Designing a minibinder against PuuR

The starting design is a 70-residue, three-helix minibinder, and its target is the HTH-type transcriptional regulator PuuR from Bacillota.

Target sequence: MIGEISKKIRDLRKEHNFTLKDLSERTGLSVSFISQIENGSSSLAITSLKKIADALNVNISYFFKAPETRNFLVKAAEEKTFKIEGSNSEFIRISGDFPSRTMESMLVIIPPEQTHGSRFNHPGEEFVYVLEGGLIVTLDNTEYFVGAGDSIQYPSTILHSWKNPLKQNTKLICVITPLIF

Starting binder: DEELYKILETVYALKEMIEDGIFNIYSKKDLKKVIEGVKEMMKIVGIKSNWLYFSLYNILKYLERLYENK

Here is the predicted structure of the unmutated complex.
């Protein structure tokens, strides 16, 4: 983290064609201190970093962004299953991992009679494609049966819920957009 | 449901704090308190909203990675 911030400071200073003296004058920090920061030799207080950010015409958050993760491919062998409190369903996150992504993609296995969702709506859209079994999707007061090979897509501003009405597991792909985080 | 909407407000606040890098300067102890708070909100949300749950899950994984790197 600190070494990456130090490198970003030096690189951005050089992009502005600022010397250490130039940055010192603009921040009120000593040349020695800025040199120590850029070499990773000094602890950074957030107030000092804000002065540097202002002098380099960036928001302070620029320095805290990790190197961008760019994992576009998700291999089946690397999938990790998790469960949600109050559900016996299994969830596998199959989304890529990169900055500012807006979609969440899941593989979901829903056991008999399990329900998801309630009277909570939200902005966005949801898409469901059933791989095996079947799912009842209720939109407001209308029930839709989504069989294997079927899909359904709806605005999330409509109240929505899922139920597996079968005596077997239902397996589906779900996409939810946009994410908050 | 008032509780879910309060959790939603908290999720947006957490997002802003992450984007501003505020948690990078938290102590390990203080960050652990935030992580436990996120886990408690996930228990409350449960199956009531997949969207809100997954938003909290993503925040949790970010904060846990940050915690492990301290």
């Amino acid at each position: 983290m600190i070494g990456e911030i130090s490198k970003k400071i030096r690189d951005l200073r050089k992009e502005h064609n600022f010397t250490l003296k130039d940055l010192s004058e603009r921040t009120g920090l000593s040349v020695s201190f800025i040199s120590q920061i850029e070499n990773g030799s000094s602890s950074l207080a957030i107030t000092s970093l804000k002065k540097i950010a202002d002098a380099l015409n960036v928001n302070i958050s620029y320095f805290f962004k990790a190197p961008e993760t760019r994992n576009f491919l998700v291999k089946a062998a690397e999938e990790k299953t998790f469960k949600i409190e109050g559900s016996n369903s299994e969830f596998i996150r199959i989304s890529g991992d990169f900055p500012s992504r807006t979609m969440e993609s899941m593989l979901v296995i829903i056991p008999p009679e399990q329900t998801h969702g309630s009277r909570f709506n939200h902005p966005g859209e949801e898409f469901v494609y059933v791989l095996e079994g079947g799912l009842i999707v209720t939109l407001d007061n209308t029930e839709y049966f989504v069989g294997a090979g079927d899909s359904i897509q709806y605005p999330s501003t409509i109240l929505h819920s899922w139920k597996n009405p079968l005596k077997q597991n239902t397996k589906l792909i779900c996409v939810i957009t946009p994410l908050i985080f | 449901d008032e509780e879910l909407y309060k959790i939603l407000e908290t999720v947006y606040a957490l997002k802003e704090m992450i984007e501003d890098g505020i948690f990078n300067i938290y102590s390990k102890k203080d960050l652990k308190k935030v992580i436990e708070g996120v886990k408690e909100m996930m228990k409350i949300v449960g199956i009531k909203s997949n969207w809100l749950y997954f938003s909290l899950y993503n925040i949790l994984k970010y904060l846990e990675r940050l915690y492990e790197n301290k």

Binder helix 3 lies across target strands bearing F82, F91, R93, E104, M106 and I176, and the loop before it makes backbone hydrogen bonds with target G117 and S118. Helices 1 and 3 both meet target F120 and the tail residues I180 and F181. All structures and outcomes here are computer predictions, not measurements. Each mutant changes the binder and is compared with the baseline, the best design so far.

1. What does K15->Q/L52->Q/I59->L do to binding? Result: Predicted binding is reduced. In the baseline, these residues rest against target I180, F120 and F181 respectively, whereas the mutant cannot be placed reliably on the target. Losing nonpolar surface may be the cause, but no single mutation can be blamed.

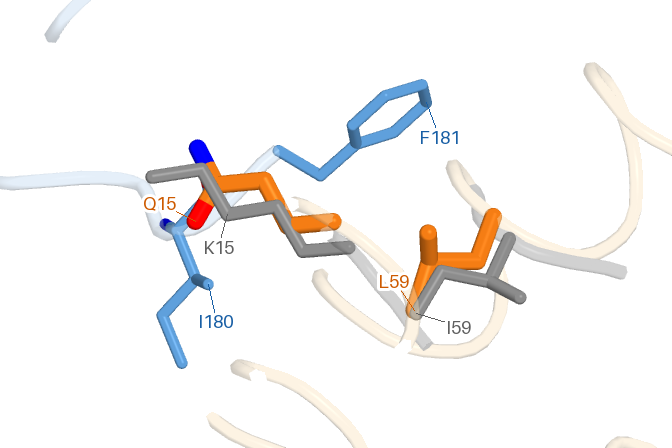
K15->Q and I59->L beside target I180 and F181, with old side chains gray, new ones orange and target residues blue. Dashes in these pictures mark polar contacts in a single prediction; a bond that most other predictions lack is treated as absent in the text.

2. Could L4->E weaken the interaction? Result: Unlikely; it is expected to stay similar. This helix 1 position trades target F120 for R119, and binder Y5 also leaves F120. Glutamate near arginine may offset the lost hydrophobic contact, though no salt bridge appears. The baseline stands.

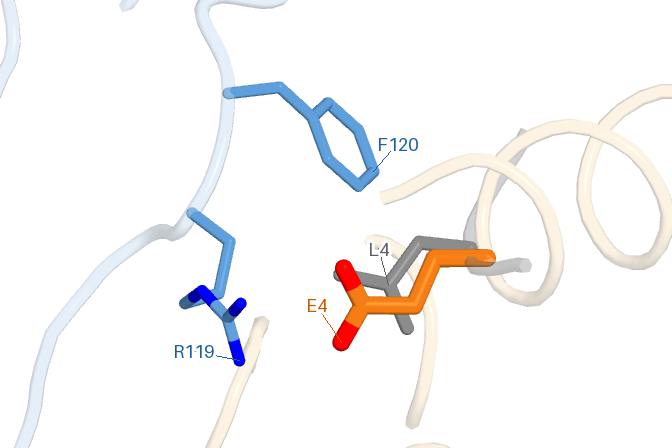
L4->E with target R119 and F120.

3. Is F54->M worse at binding than the baseline? Result: No, it is predicted to be better. In helix 3, methionine keeps target F82, E104 and M106, gives up I84, F91 and I176, and reaches R93. A flexible chain may fit this partly polar surface more comfortably than a rigid ring. The mutant becomes the baseline.

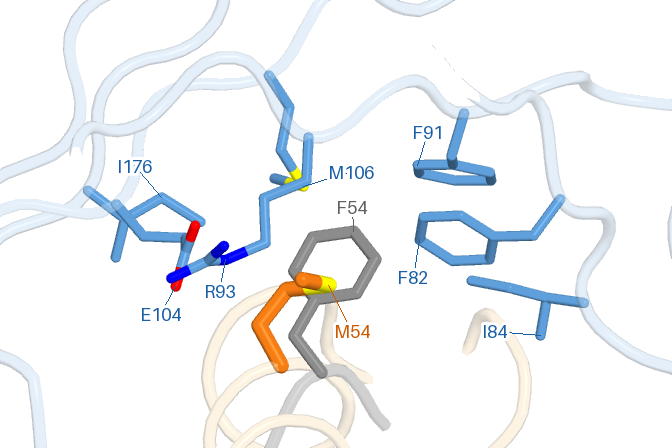
F54->M among target F82, I84, F91, R93, E104, M106 and I176.

4. How does L52->D/Y57->E affect binding? Result: Predicted binding is greatly reduced. In helix 3, L52 lies against target F120 while Y57 only grazes F82 and R93, and with both replaced no dependable complex emerges. A charge beside the F120 ring is a plausible culprit, but neither mutation is tested alone.

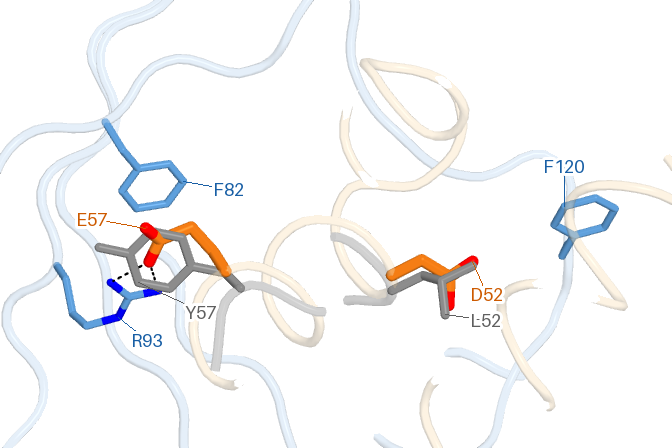
L52->D and Y57->E with target F82, R93 and F120.

5. Could I47->T/W51->N weaken the interaction? Result: Yes, it likely weakens it severely. Loop residue I47 contacts target I84, S87 and H116. W51, in helix 3, nestles among F120, H122, P123, I176 and I180 and hydrogen bonds to the P178 backbone. The mutant has no trustworthy placement, probably because smaller, polar side chains cannot fill these spaces.

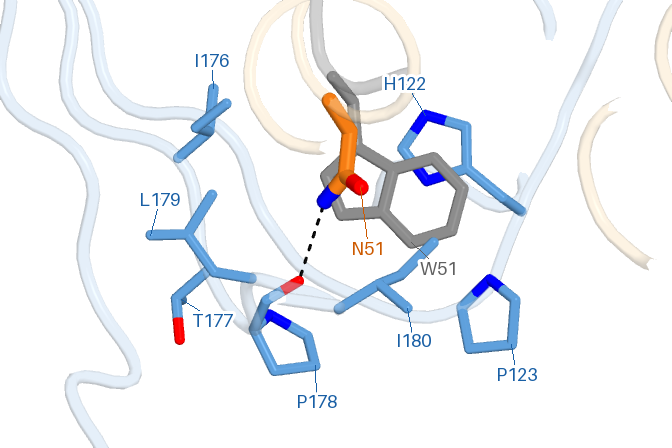
W51->N amid target H122, P123 and I176 through I180.

6. Does I18->M/D20->N bind worse than the baseline? Result: Yes, it is predicted to be worse. In helix 1, M18 still meets target F181, and N20 still brushes S61 while losing a faint contact with N59. Binder N50 even gains a hydrogen bond to target H116, so the contacts do not explain the decline.

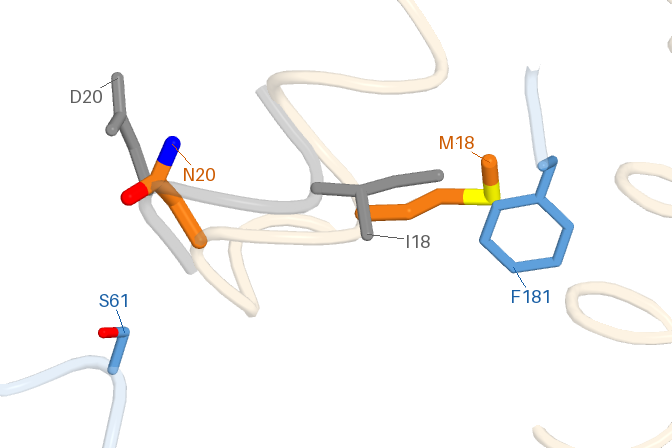
I18->M and D20->N with target S61 and F181.

7. What is the effect of Y5->R/N24->F/Y53->W on binding? Result: Predicted binding is enhanced. Loop residue F24 keeps target F64 and adds A66, while W53 in helix 3 keeps I84 and adds F82. In this model, R5 in helix 1 lacks the tyrosine's hold on F120 and N121. Broader aromatic coverage may explain the gain, though the credit cannot be divided. All three mutations enter the baseline.

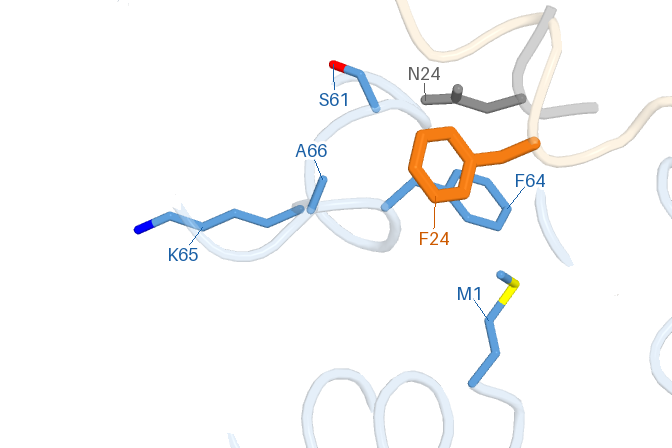
N24->F near target M1, S61, F64, K65 and A66.

8. Could I59->W weaken the interaction? Result: Yes, it likely does. Both side chains touch target F181 from helix 3, so the larger ring finds no new partner. It may crowd the space beside the target's tail, and a new hydrogen bond from binder W53 to target E85 does not make up the loss.

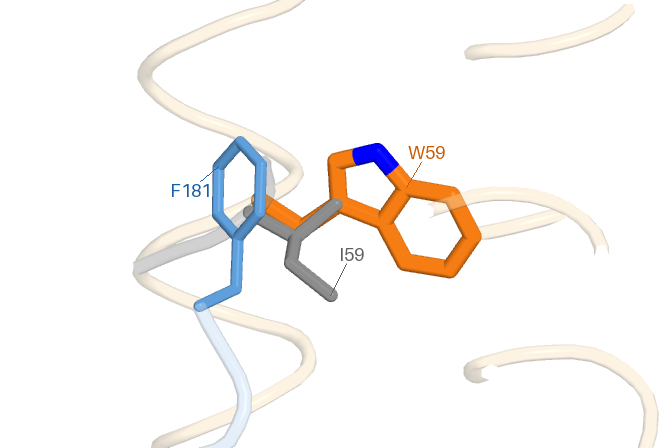
I59->W beside target F181.

9. Is F23->P a poorer binder than the baseline? Result: No, it is predicted to be about equivalent. Neither residue makes lasting contact with the target, which may be why this loop position tolerates proline. A hydrogen bond from binder N58 to target R101 disappears without evident cost, and the baseline stays.

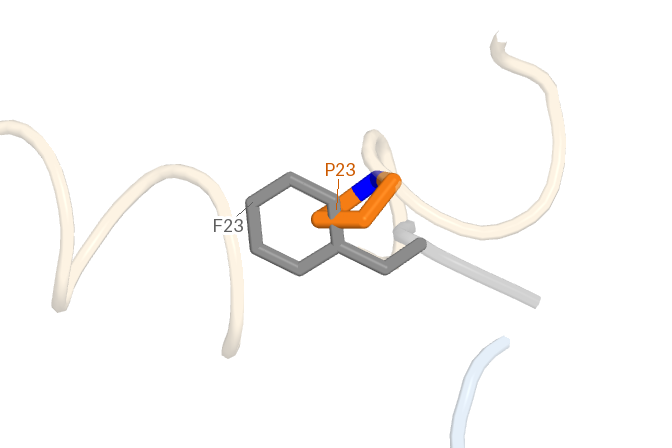
F23->P, with no target residue close enough to draw.

10. What does R65->H mean for binding? Result: Predicted binding is essentially unaltered. Late in helix 3, arginine only skims target D97, and histidine has no regular partner. So marginal a pairing of charges probably contributes little. The mutation is not kept.

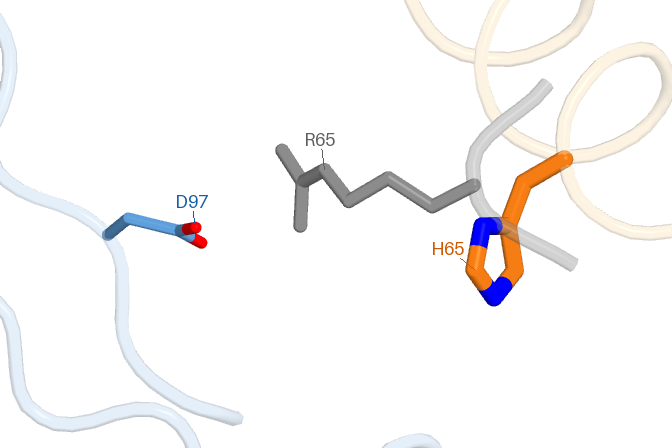
R65->H near target D97.

11. Could L8->E/K61->E weaken the interaction? Result: Unlikely; it is expected to strengthen it. K61 in helix 3 has no steady partner, but E61 forms salt bridges with target K80 and R93. E8 in helix 1 remains, like the leucine, in only light contact with the target. Matching charge to the basic patch is the likelier explanation, although it is not isolated. Both mutations join the baseline.

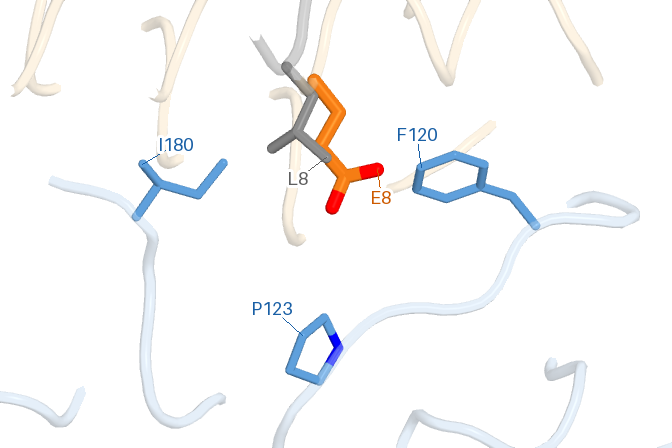
L8->E with target F120, P123 and I180.

12. Does K48->S bind less well than the baseline? Result: No, it is predicted to be much the same. Serine loses the lysine's packing against target S118 but preserves the hydrogen bonds to it. These come from the binder loop's backbone, so the side chain seems to matter little. K48 stays.

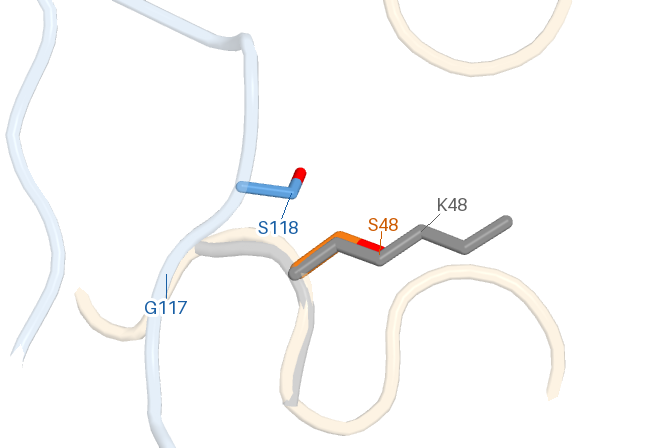
K48->S alongside target G117 and S118.

13. How does N50->L affect binding? Result: Predicted binding is enhanced. At the start of helix 3, asparagine touches target F91 and hydrogen bonds to H116. Leucine gives up that bond and settles among F91, M106, W162 and I176. Filling this hydrophobic pocket appears to be worth more than a polar contact at its rim. This mutant is the new baseline.

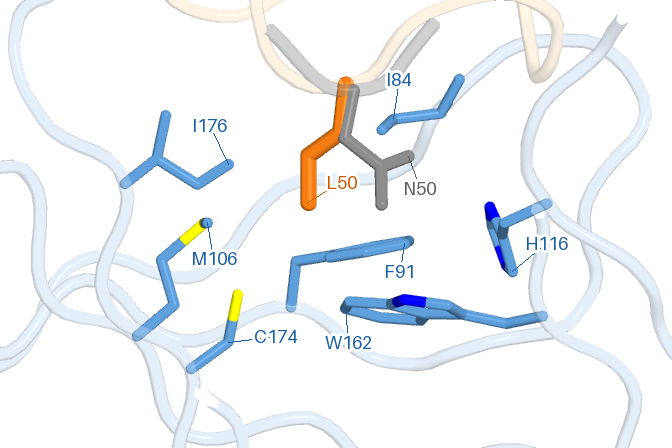
N50->L among target I84, F91, M106, H116, W162, C174 and I176.

14. Could S55->D weaken the interaction? Result: Yes, it likely weakens it. In helix 3, aspartate keeps the serine's hydrogen bond to the target I180 backbone, adds one to the F181 backbone and touches L179. However, binder W51 and M54 both lose L179. Disturbed packing and the cost of burying a charge may outweigh the added bond.

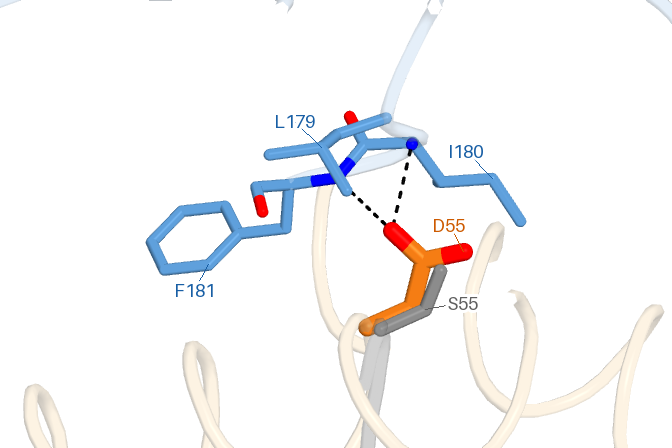
S55->D against target L179, I180 and F181.

15. Is K48->R/N69->Q worse at binding than the baseline? Result: No, it is predicted to be comparable. R48 repeats the lysine's contacts with target S118, again suggesting that the backbone does the work. At the end of helix 3, Q69 exchanges a glancing contact with target M1 for contact with P67. Neither mutation is kept.

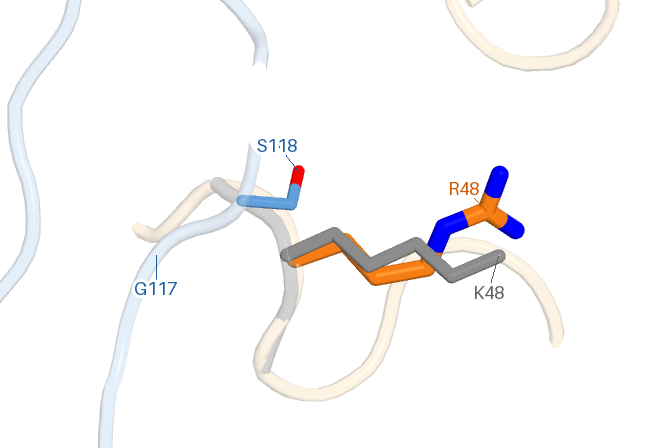
K48->R alongside target G117 and S118.

16. What follows for binding from S49->H? Result: Predicted binding is reduced. In the loop before helix 3, histidine keeps target F120 and adds H122. Meanwhile binder R5, which in the current baseline touches F120 and hydrogen bonds to N121, loses both partners. The bulkier ring may push this target loop away from helix 1.

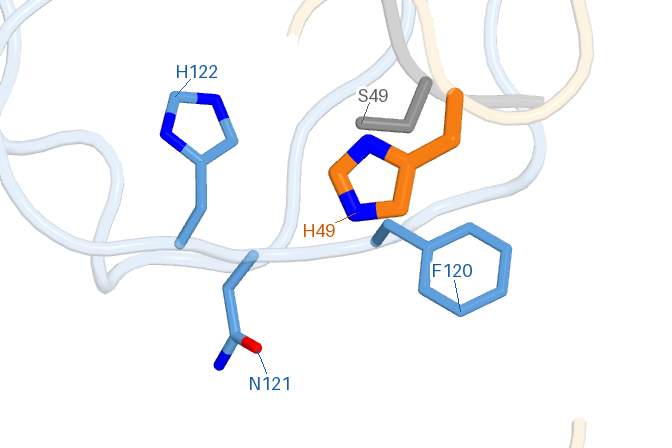
S49->H with target F120, N121 and H122.

17. Could N69->Q alone weaken the interaction? Result: Unlikely; it is expected to remain similar. Glutamine again reaches target P67, as does binder Y62, and the bond from binder N58 to target R101 returns. These contacts seem to add little, and the baseline is unchanged.

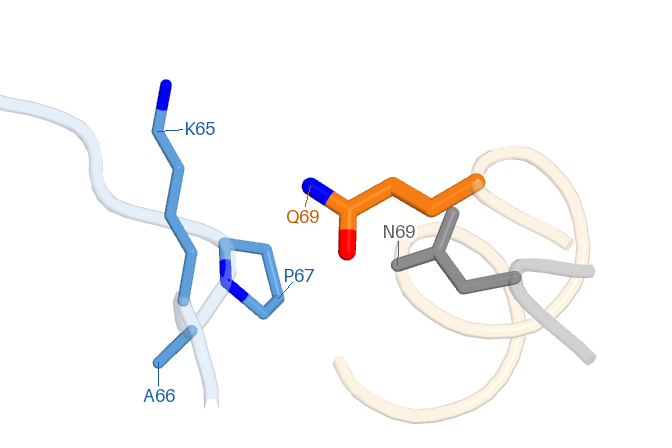
N69->Q near target K65, A66 and P67.

18. Does E8->D/N58->F/I59->V bind worse than the baseline? Result: Yes, it is predicted to be far worse. In helix 3, N58 hydrogen bonds to target R93, E104 and the F181 backbone, whereas phenylalanine can only press against them. V59 still touches F181 and D8 meets F120, but binder W51 loses target P123 and L179. Stranding those polar groups is the likeliest cause, though the other mutations may contribute.

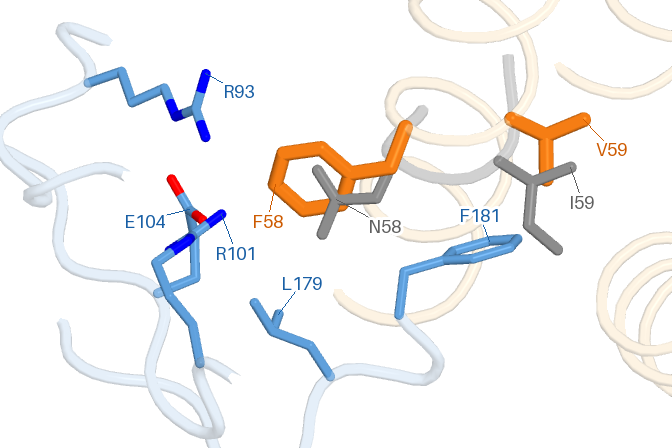
N58->F and I59->V with target R93, R101, E104, L179 and F181.

The best design overall is mutant 13, which carries Y5->R/L8->E/N24->F/N50->L/Y53->W/M54 in place of F54, together with K61->E. It is predicted to bind far better than the starting design, with a confidently modelled interface.

Final binder: DEELRKIEETVYALKEMIEDGIFFIYSKKDLKKVIEGVKEMMKIVGIKSLWLWMSLYNILEYLERLYENK

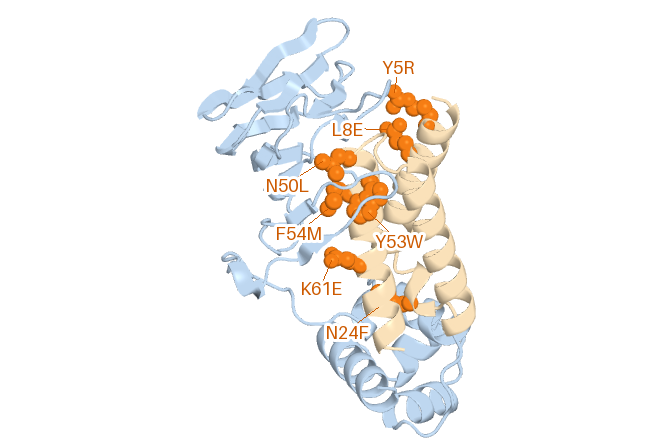
The final complex, with the target pale blue, the binder pale orange and side chains that differ from the start as orange spheres.

What, then, does PuuR want from a binder? The predictions favor a hydrophobic helix 3 face, with leucine at binder position 50 for the pocket of target F91, M106, W162 and I176, and methionine over phenylalanine at 54. Grouped mutations also support keeping I47, W51 and L52, and placing aromatics at 24 and 53, against target F64 and F82.

Polar target groups appear to need matching partners: asparagine at binder 58 for target R93, E104 and the F181 backbone, and glutamate at 61 for the basic patch around R93. The binder loop at 47 and 48 should keep its backbone pairing with target G117 and S118, while the side chains at 4, 23, 48, 65 and 69 tolerate the replacements tried.

The predictions favor serine at 49 and 55 and isoleucine at 59. Avoid extra bulk at 49 or 59, a negative charge at 55, and polar replacements for the hydrophobic residues around target F120, even when a change promises another contact or hydrogen bond in the crowded core.